# Designing a Minibinder Against PTS Lactose/Cellobiose Transporter Subunit IIA

The target was subunit IIA of the PTS lactose/cellobiose transporter from Bacillota.

Target sequence: MSEKVVQSAMAIILHAGDARVACKEALDAIAESDFVRAEEKLKEAQGKITEAHKVQTDAIQGETRGEESEYSLLFAHAQDTLMTIYSEINIAKQMFKIMKAFNARLAALEK

Starting binder sequence: SDDDKKIKLSKESRENLRYTIRDLIYVYRKAKAGPDKKESKKERKIVKKLAKIVLKILKKSVKDDDKEAKEEVKEVEKELNKAMN

A model of the two together, with the target as the first chain:
């Protein structure tokens, strides 16, 4: 397993992991009806997952150009982790929209 | 000693490092279960080294008076040792 593959895999895992932590914080904020903080944390999560996607794209493009390629379980895990967290963020964004709309209806009824 | 320098990390960054160690434990177990013992041993050595590096960074980031953070690091270290030793 080449040093470049190890570095790419770890960068993907760490960036995607940072996105996961931000996404969890966004969901916690949604549960507390703190939609300002939730939106800030979702934007942070999106930025971090975008960084992870860039590393993945660069690693794939290097392989396609005939650069040294080596399959590794670490890199395969990194790609799986990226896609899983990407999906979690998309679901959290939908939860934000749903809960914001419900909270607005509840607030109108309490007037 | 060479371990006396502290590293400043946010609570969120420490949480991510604990997740990262668990990801590396998962990869280690998957490599161990693989059919190619030569490639399994090679990949396990790399992943074990990475997990130990991340654990060292995590340990250096915990303040001496933060009991909760110390317990969290102790738990993930126990998980790492159980899986890789």
């Amino acid at each position: 397993m080449s040093e470049k593959v190890v570095q790419s895999a770890m960068a993907i895992i760490l960036h995607a992991g940072d996105a996961r932590v931000a996404c969890k914080e966004a969901l916690d904020a949604i549960a507390e009806s703190d939609f300002v903080r939730a939106e800030e944390k979702l934007k942070e999560a999106q930025g971090k997952i975008t960084e992870a996607h860039k590393v993945q794209t660069d690693a794939i493009q290097g392989e396609t150009r005939g650069e040294e390629s080596e399959y590794s379980l670490l890199f395969a895990h990194a790609q799986d982790t990226l896609m899983t967290i990407y999906s979690e963020i998309n679901i959290a964004k939908q939860m934000f929209k749903i809960m914001k709309a419900f909270n607005a209806r509840l607030a109108a009824l309490e007037k | 000693s060479d371990d006396d320098k502290k590293i400043k990390l946010s609570k969120e960054s420490r949480e991510n490092l604990r997740y990262t160690i668990r990801d590396l434990i998962y990869v280690y177990r998957k490599a161990k279960a693989g059919p190619d013992k030569k490639e399994s041993k090679k990949e396990r050595k790399i992943v074990k080294k990475l997990a130990k590096i991340v654990l060292k960074i995590l340990k250096k980031s915990v303040k001496d008076d933060d009991k909760e953070a110390k317990e969290e690091v102790k738990e993930v270290e126990k998980e790492l040792n159980k899986a890789m030793n």

Every structure and every effect on binding described here was computed rather than measured.

## The contact with target Leu73

Round 1 made Lys30→Gln + Ala31→Leu in the binder's first helix, where Lys30 rested against target Leu73 and Ala31 only grazed it. The variant was predicted to outperform the starting design and became the reference, the design on which further changes were built. Leu31 now packed against Leu73, while Gln30 scarcely reached it. Elsewhere, binder Glu43 gained a hydrogen bond to target Ser72, and binder Asp23 eased away from target His77. The larger leucine plausibly buried more hydrophobic surface, though neither change was tested alone.

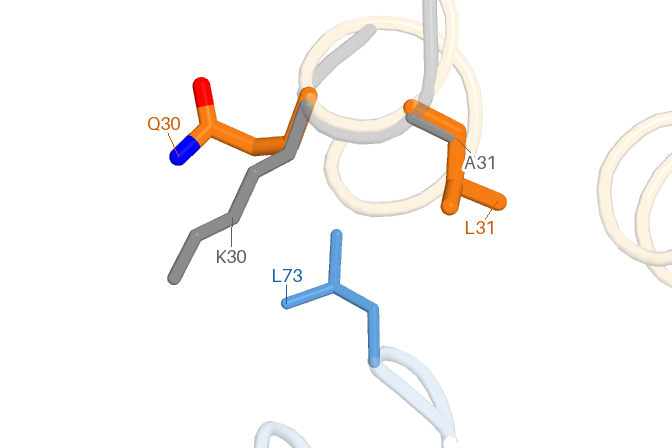
Lys30→Gln + Ala31→Leu beside target Leu73, with old side chains in gray, new ones in orange and target residues in blue. Throughout, dashed lines are the polar contacts of just the one model drawn; the text follows the consensus of the predictions, so the two can differ.

## The central groove and its margins

Round 2 tried Ser13→Glu + Asp23→Gln. Binder Ser13 had no lasting contact, while Asp23 brushed target Ile13, Arg20, His77 and Thr81. On this prediction, the pair would make binding far weaker. No reliable bound arrangement emerged, so neither change could be singled out.

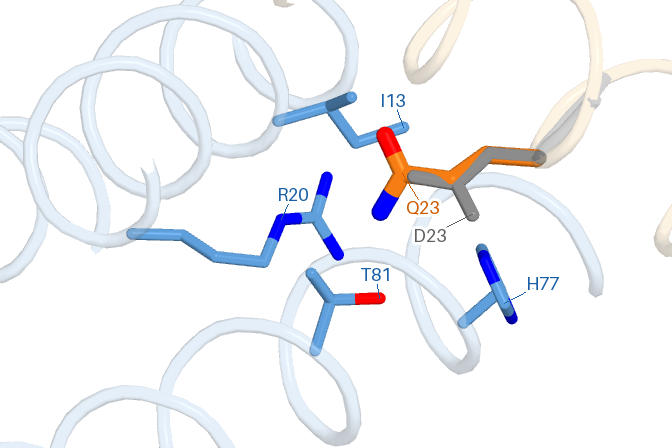
Asp23→Gln, overlaid on the reference pose, near target Ile13, Arg20, His77 and Thr81.

Round 3 made Glu39→Gln + Val54→Tyr in the binder's second helix. Glu39 had no steady partner, and Val54 lightly touched target Met10. The modelled complex seemed far more loosely bound. The binder's placement became uncertain, which such sparse original contacts did not explain.

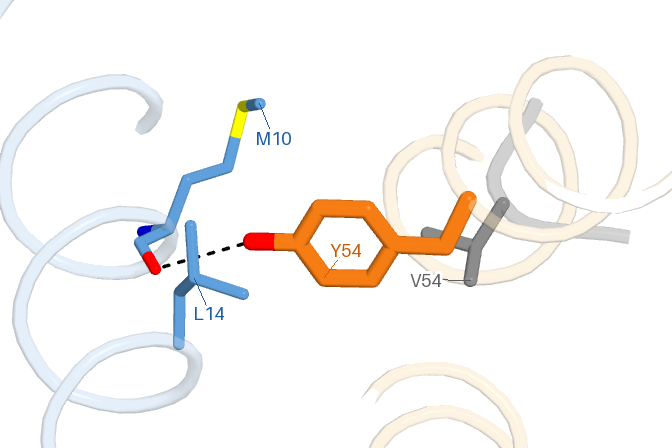
Val54→Tyr beside target Met10 and Leu14.

Round 4 combined Tyr19→Trp + Glu39→Gln, replacing a tyrosine that lay against target Arg20 and Val21. Incorporating the pair was expected to reduce affinity. Trp19 found no steady contact, and binder Asn16 lost its hydrogen bonds to target Leu14 and Asp18. Binder Glu12 left target Val21 and approached the like charge of Asp28. These losses apparently outweighed the gains, which included a hydrogen bond from Gln39 to target Glu70.

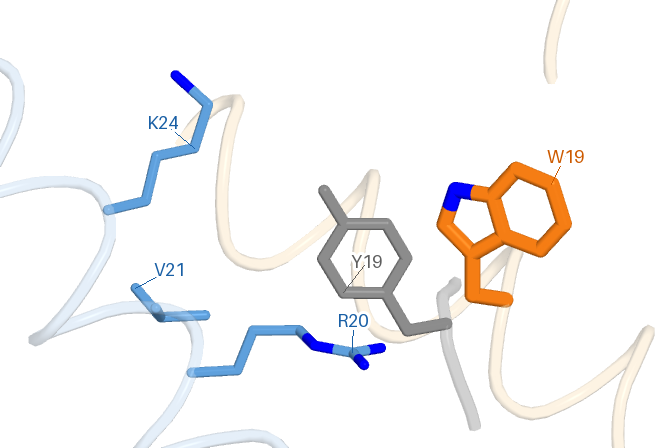
Tyr19→Trp beside target Arg20, Val21 and Lys24.

Round 5 paired Asp23→Gln + Glu39→Gln, neutralizing one acid near target Arg20 and His77 and another without a partner. With these in place, the target was predicted to be engaged far worse than by the reference. No dependable pose was found. Together with round 2, this suggested that Gln23 was poorly accommodated among the neighbors it then had.

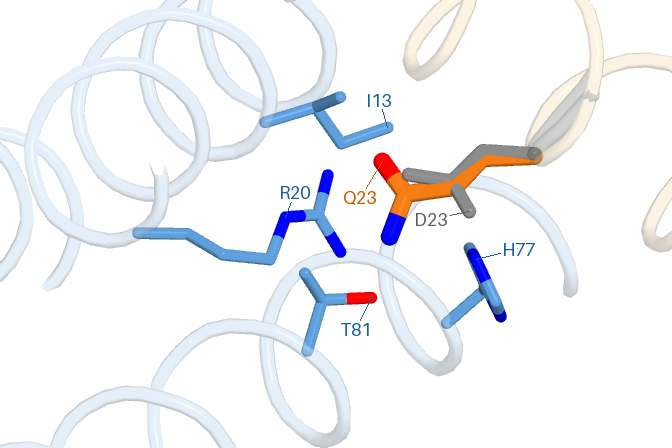
Asp23→Gln, superimposed on the reference pose, among target Ile13, Arg20, His77 and Thr81.

Round 6 introduced Thr20→Trp + Tyr26→Gln at binder positions that touched target Leu14 and His77, respectively. The variant was expected to bind far more weakly than the reference. It could not be placed with confidence. Tryptophan may have crowded the space by Leu14, or His77 may have needed its aromatic partner.

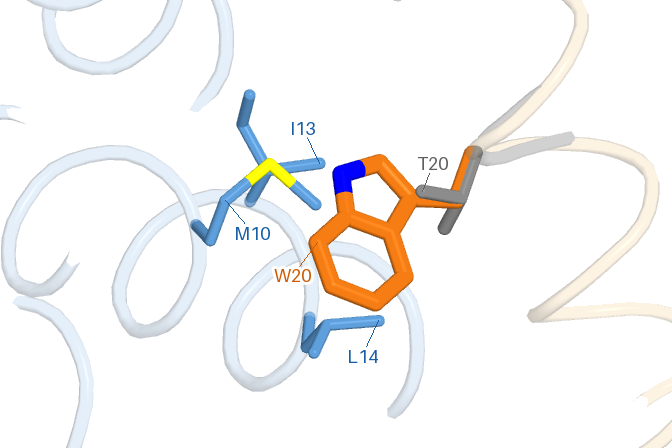
Thr20→Trp, overlaid on the reference pose, near target Met10, Ile13 and Leu14.

Round 7 assessed Thr20→Val + Asp23→Arg, altering the contact with target Leu14 and the light one with target Arg20. The binder was predicted to underperform the reference by a wide margin. Its position was unresolved. Arg23 might have been repelled by target Arg20, although losing the threonine hydroxyl could also have mattered.

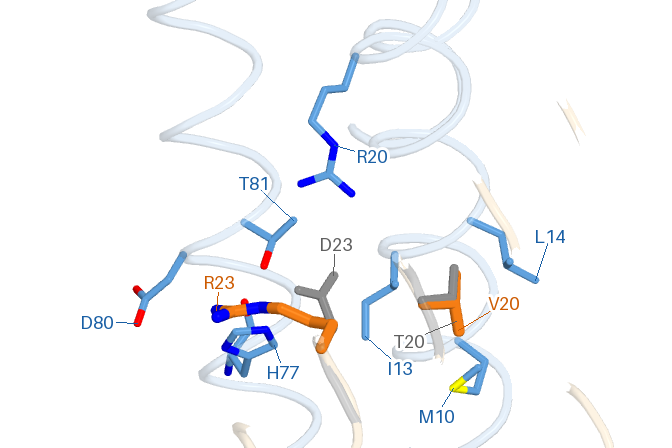
Thr20→Val + Asp23→Arg, overlaid on the reference pose, near target Ile13, Leu14, Arg20 and His77.

Round 8 made Asn16→Ser + Tyr19→Arg. Binder Asn16 hydrogen-bonded to target Asp18 and the Leu14 backbone, while Tyr19 leaned on target Arg20 and Val21. By the calculation, binding would be far weaker. No clear pose formed. Serine was perhaps too short to keep those bonds, and arginine would have brought positive charge close to target Arg20.

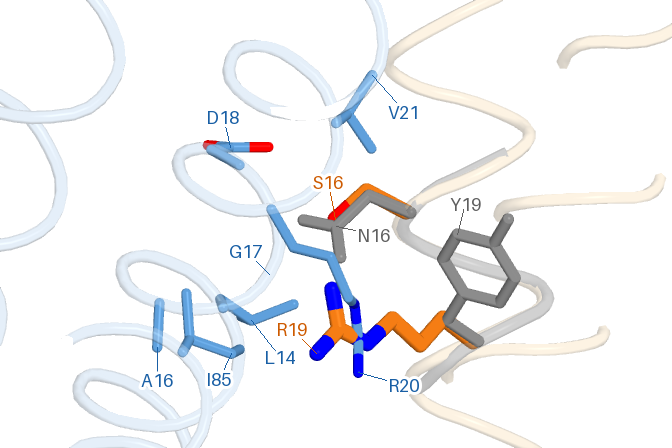
Asn16→Ser + Tyr19→Arg, overlaid on the reference pose, near target Leu14, Gly17, Asp18, Arg20 and Val21.

Round 9 joined Tyr19→Trp + Asp23→Gln, one helical turn apart. Tyr19 covered target Arg20 and Val21, and Asp23 skimmed target Ile13, Arg20, His77 and Thr81. The modelled complex seemed far more tightly bound, and this variant became the reference.

Trp19 now lay against target Ile13, Gly17, Arg20 and Thr81, while Gln23 packed against Ile13 and hydrogen-bonded to target His77. Glycine has no side chain, so Gly17 probably left room for the broad indole ring. Both changes had appeared in unfavorable pairs, which suggested that they depended on each other, perhaps because the ring settled more easily beside a neutral amide than beside a charged acid.

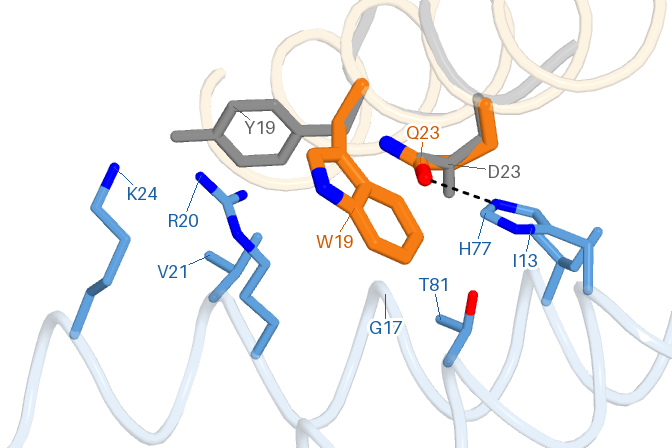
Tyr19→Trp + Asp23→Gln among target Ile13, Gly17, Arg20, His77 and Thr81.

## The rim near target Leu73 and Met10

Round 10 applied Gln30→Lys + Glu39→Gln to the new reference. Gln30 grazed target Leu73, and Glu39 had no stable contact. Incorporating the pair was predicted to leave affinity about the same, and it was not kept. Lys30 regained its packing against Leu73, while Gln39 remained unengaged. This hinted, without proving, that Leu31 had been the useful change in round 1.

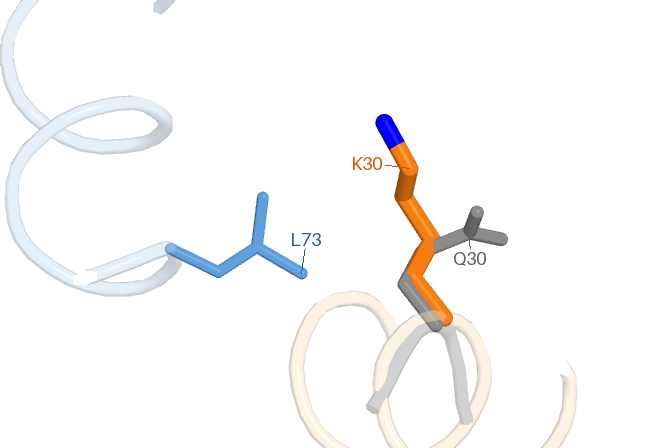
Gln30→Lys beside target Leu73.

Round 11 tested Ile53→Lys + Val54→Tyr. Ile53 made no steady contact, and Val54 just reached target Met10. In the model, the target was engaged about as well as by the reference, which was retained. Lys53 found no partner. Tyr54 packed against Met10, but binder Leu50 lost contact with target Val6, possibly an even trade.

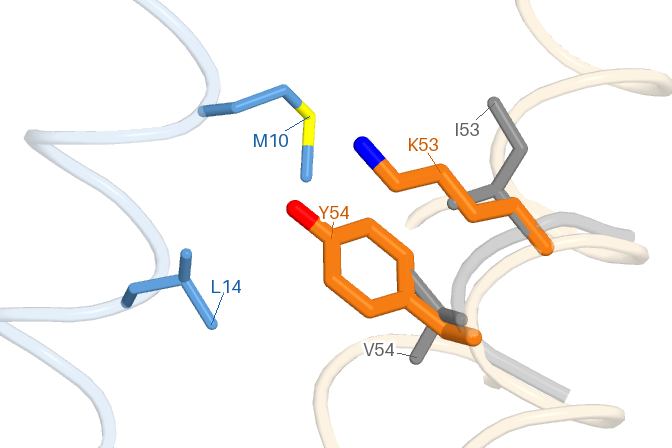
Ile53→Lys + Val54→Tyr near target Met10 and Leu14.

## The aromatic contact and the polar anchors

Round 12 made Asn16→Ser + Trp19→Arg, replacing the hydrogen-bond partner of target Leu14 and Asp18 and the ring over target Ile13 and Gly17. The variant was expected to bind far more weakly than the reference. As in round 8, no trustworthy pose emerged, plausibly because polar anchoring and aromatic packing were disturbed together.

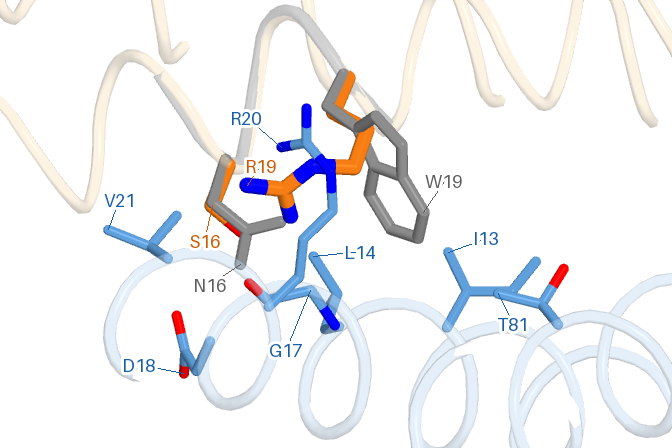
Asn16→Ser + Trp19→Arg, overlaid on the reference pose, near target Ile13, Leu14, Gly17, Asp18 and Arg20.

Round 13 assessed Trp19→Phe + Glu43→Asp. Trp19 spanned target Ile13, Gly17, Arg20 and Thr81. Glu43 touched target Met1 and hydrogen-bonded to Ser72 and the backbone of Leu73 and Leu74. The binder was predicted to fall far short of the reference, and its placement was uncertain. Both changes preserved chemical character but shortened the side chain, so reach probably mattered at one or both sites.

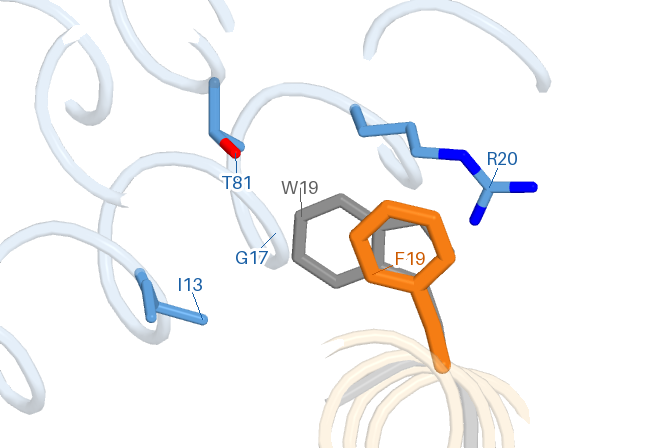
Trp19→Phe, overlaid on the reference pose, near target Ile13, Gly17, Arg20 and Thr81.

## The hydrophobic patch around target Met10

Round 14 tried Leu17→Ile + Leu24→Met. Leu17 brushed target Leu14, and Leu24 sat against target Met10. On this prediction, binding would be far weaker. No convincing complex formed, and the contacts did not explain so large an effect from such mild changes.

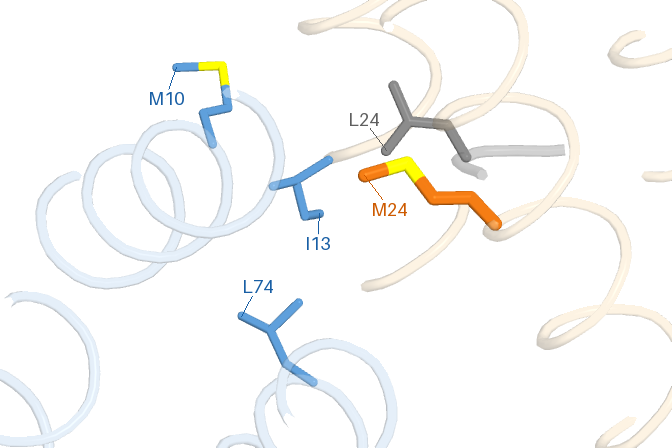
Leu24→Met beside target Met10, Ile13 and Leu74.

Round 15 made Leu17→Gly + Leu50→Lys. Leu17 lay at the edge of target Leu14, while Leu50 packed against target Val6 and Met10. The computed complex seemed far more loosely bound, with no settled pose. Glycine could have destabilized the first helix, and lysine would have put a charge against a hydrophobic surface.

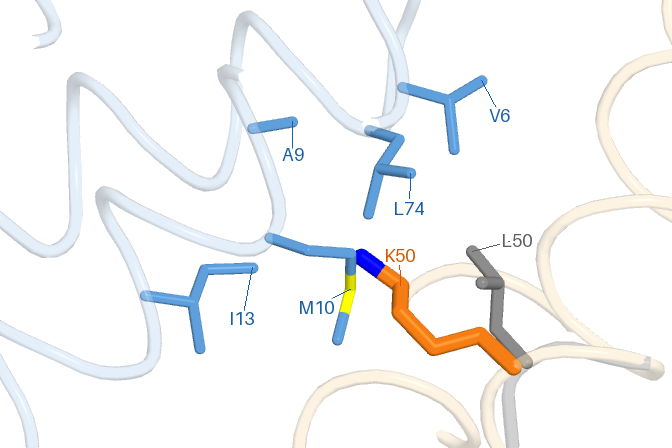
Leu50→Lys, overlaid on the reference pose, near target Val6, Ala9, Met10, Ile13 and Leu74.

Round 16 combined Tyr26→Met + Leu50→Phe. Tyr26 rested on target His77, and Leu50 on target Val6 and Met10. Incorporating the pair was expected to reduce affinity greatly. Both new side chains kept those partners, though binder Ile46 lost contact with target Met1. That loss hardly explained the size of the effect, and a poorer fit in shape may have contributed.

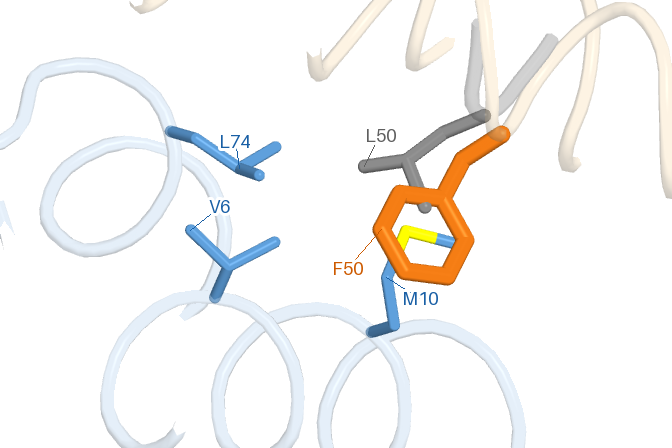
Leu50→Phe beside target Val6, Met10 and Leu74.

## The interface as a whole

The best design came from round 9 and carried Tyr19→Trp + Asp23→Gln + Lys30→Gln + Ala31→Leu. It was predicted to bind far better than the starting design, with a confidently modelled interface.

Final binder sequence: SDDDKKIKLSKESRENLRWTIRQLIYVYRQLKAGPDKKESKKERKIVKKLAKIVLKILKKSVKDDDKEAKEEVKEVEKELNKAMN

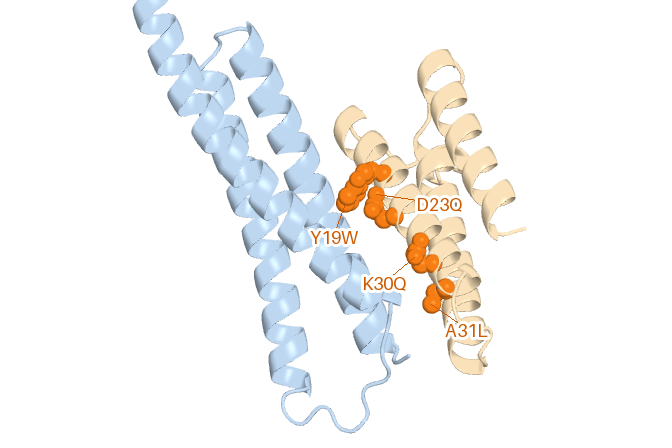
The final complex, with the target in pale blue, the binder in pale orange and side chains that differ from the start as orange spheres.

The predictions favored binder Trp19 and Gln23 together: a broad ring over target Gly17 and Ile13, beside a neutral amide bonded to target His77. The favored design also kept Asn16 as a polar anchor to target Asp18 and the Leu14 backbone, and Glu43 as an anchor to target Ser72 through Leu74. Around them, binder Thr20 met target Ile13 and Leu14, while binder Tyr26, Val27 and Leu31 covered the target's Leu73, Leu74 and His77 patch. The binder's aliphatic Leu24, Ile46 and Leu50 covered the surface formed by target Met1, Val6 and Met10.

Binder positions 30, 39, 53 and 54 tolerated the changes tried on this design without predicted gain. The predictions disfavored variants that shortened the anchors, introduced Trp19 or Gln23 without the other, put positive charge at 19, 23 or 50, or replaced Leu17, Thr20, Leu24, Tyr26 or Leu50, even with similar side chains. Because every change came in a pair, these cautions applied more firmly to the combinations than to any single residue.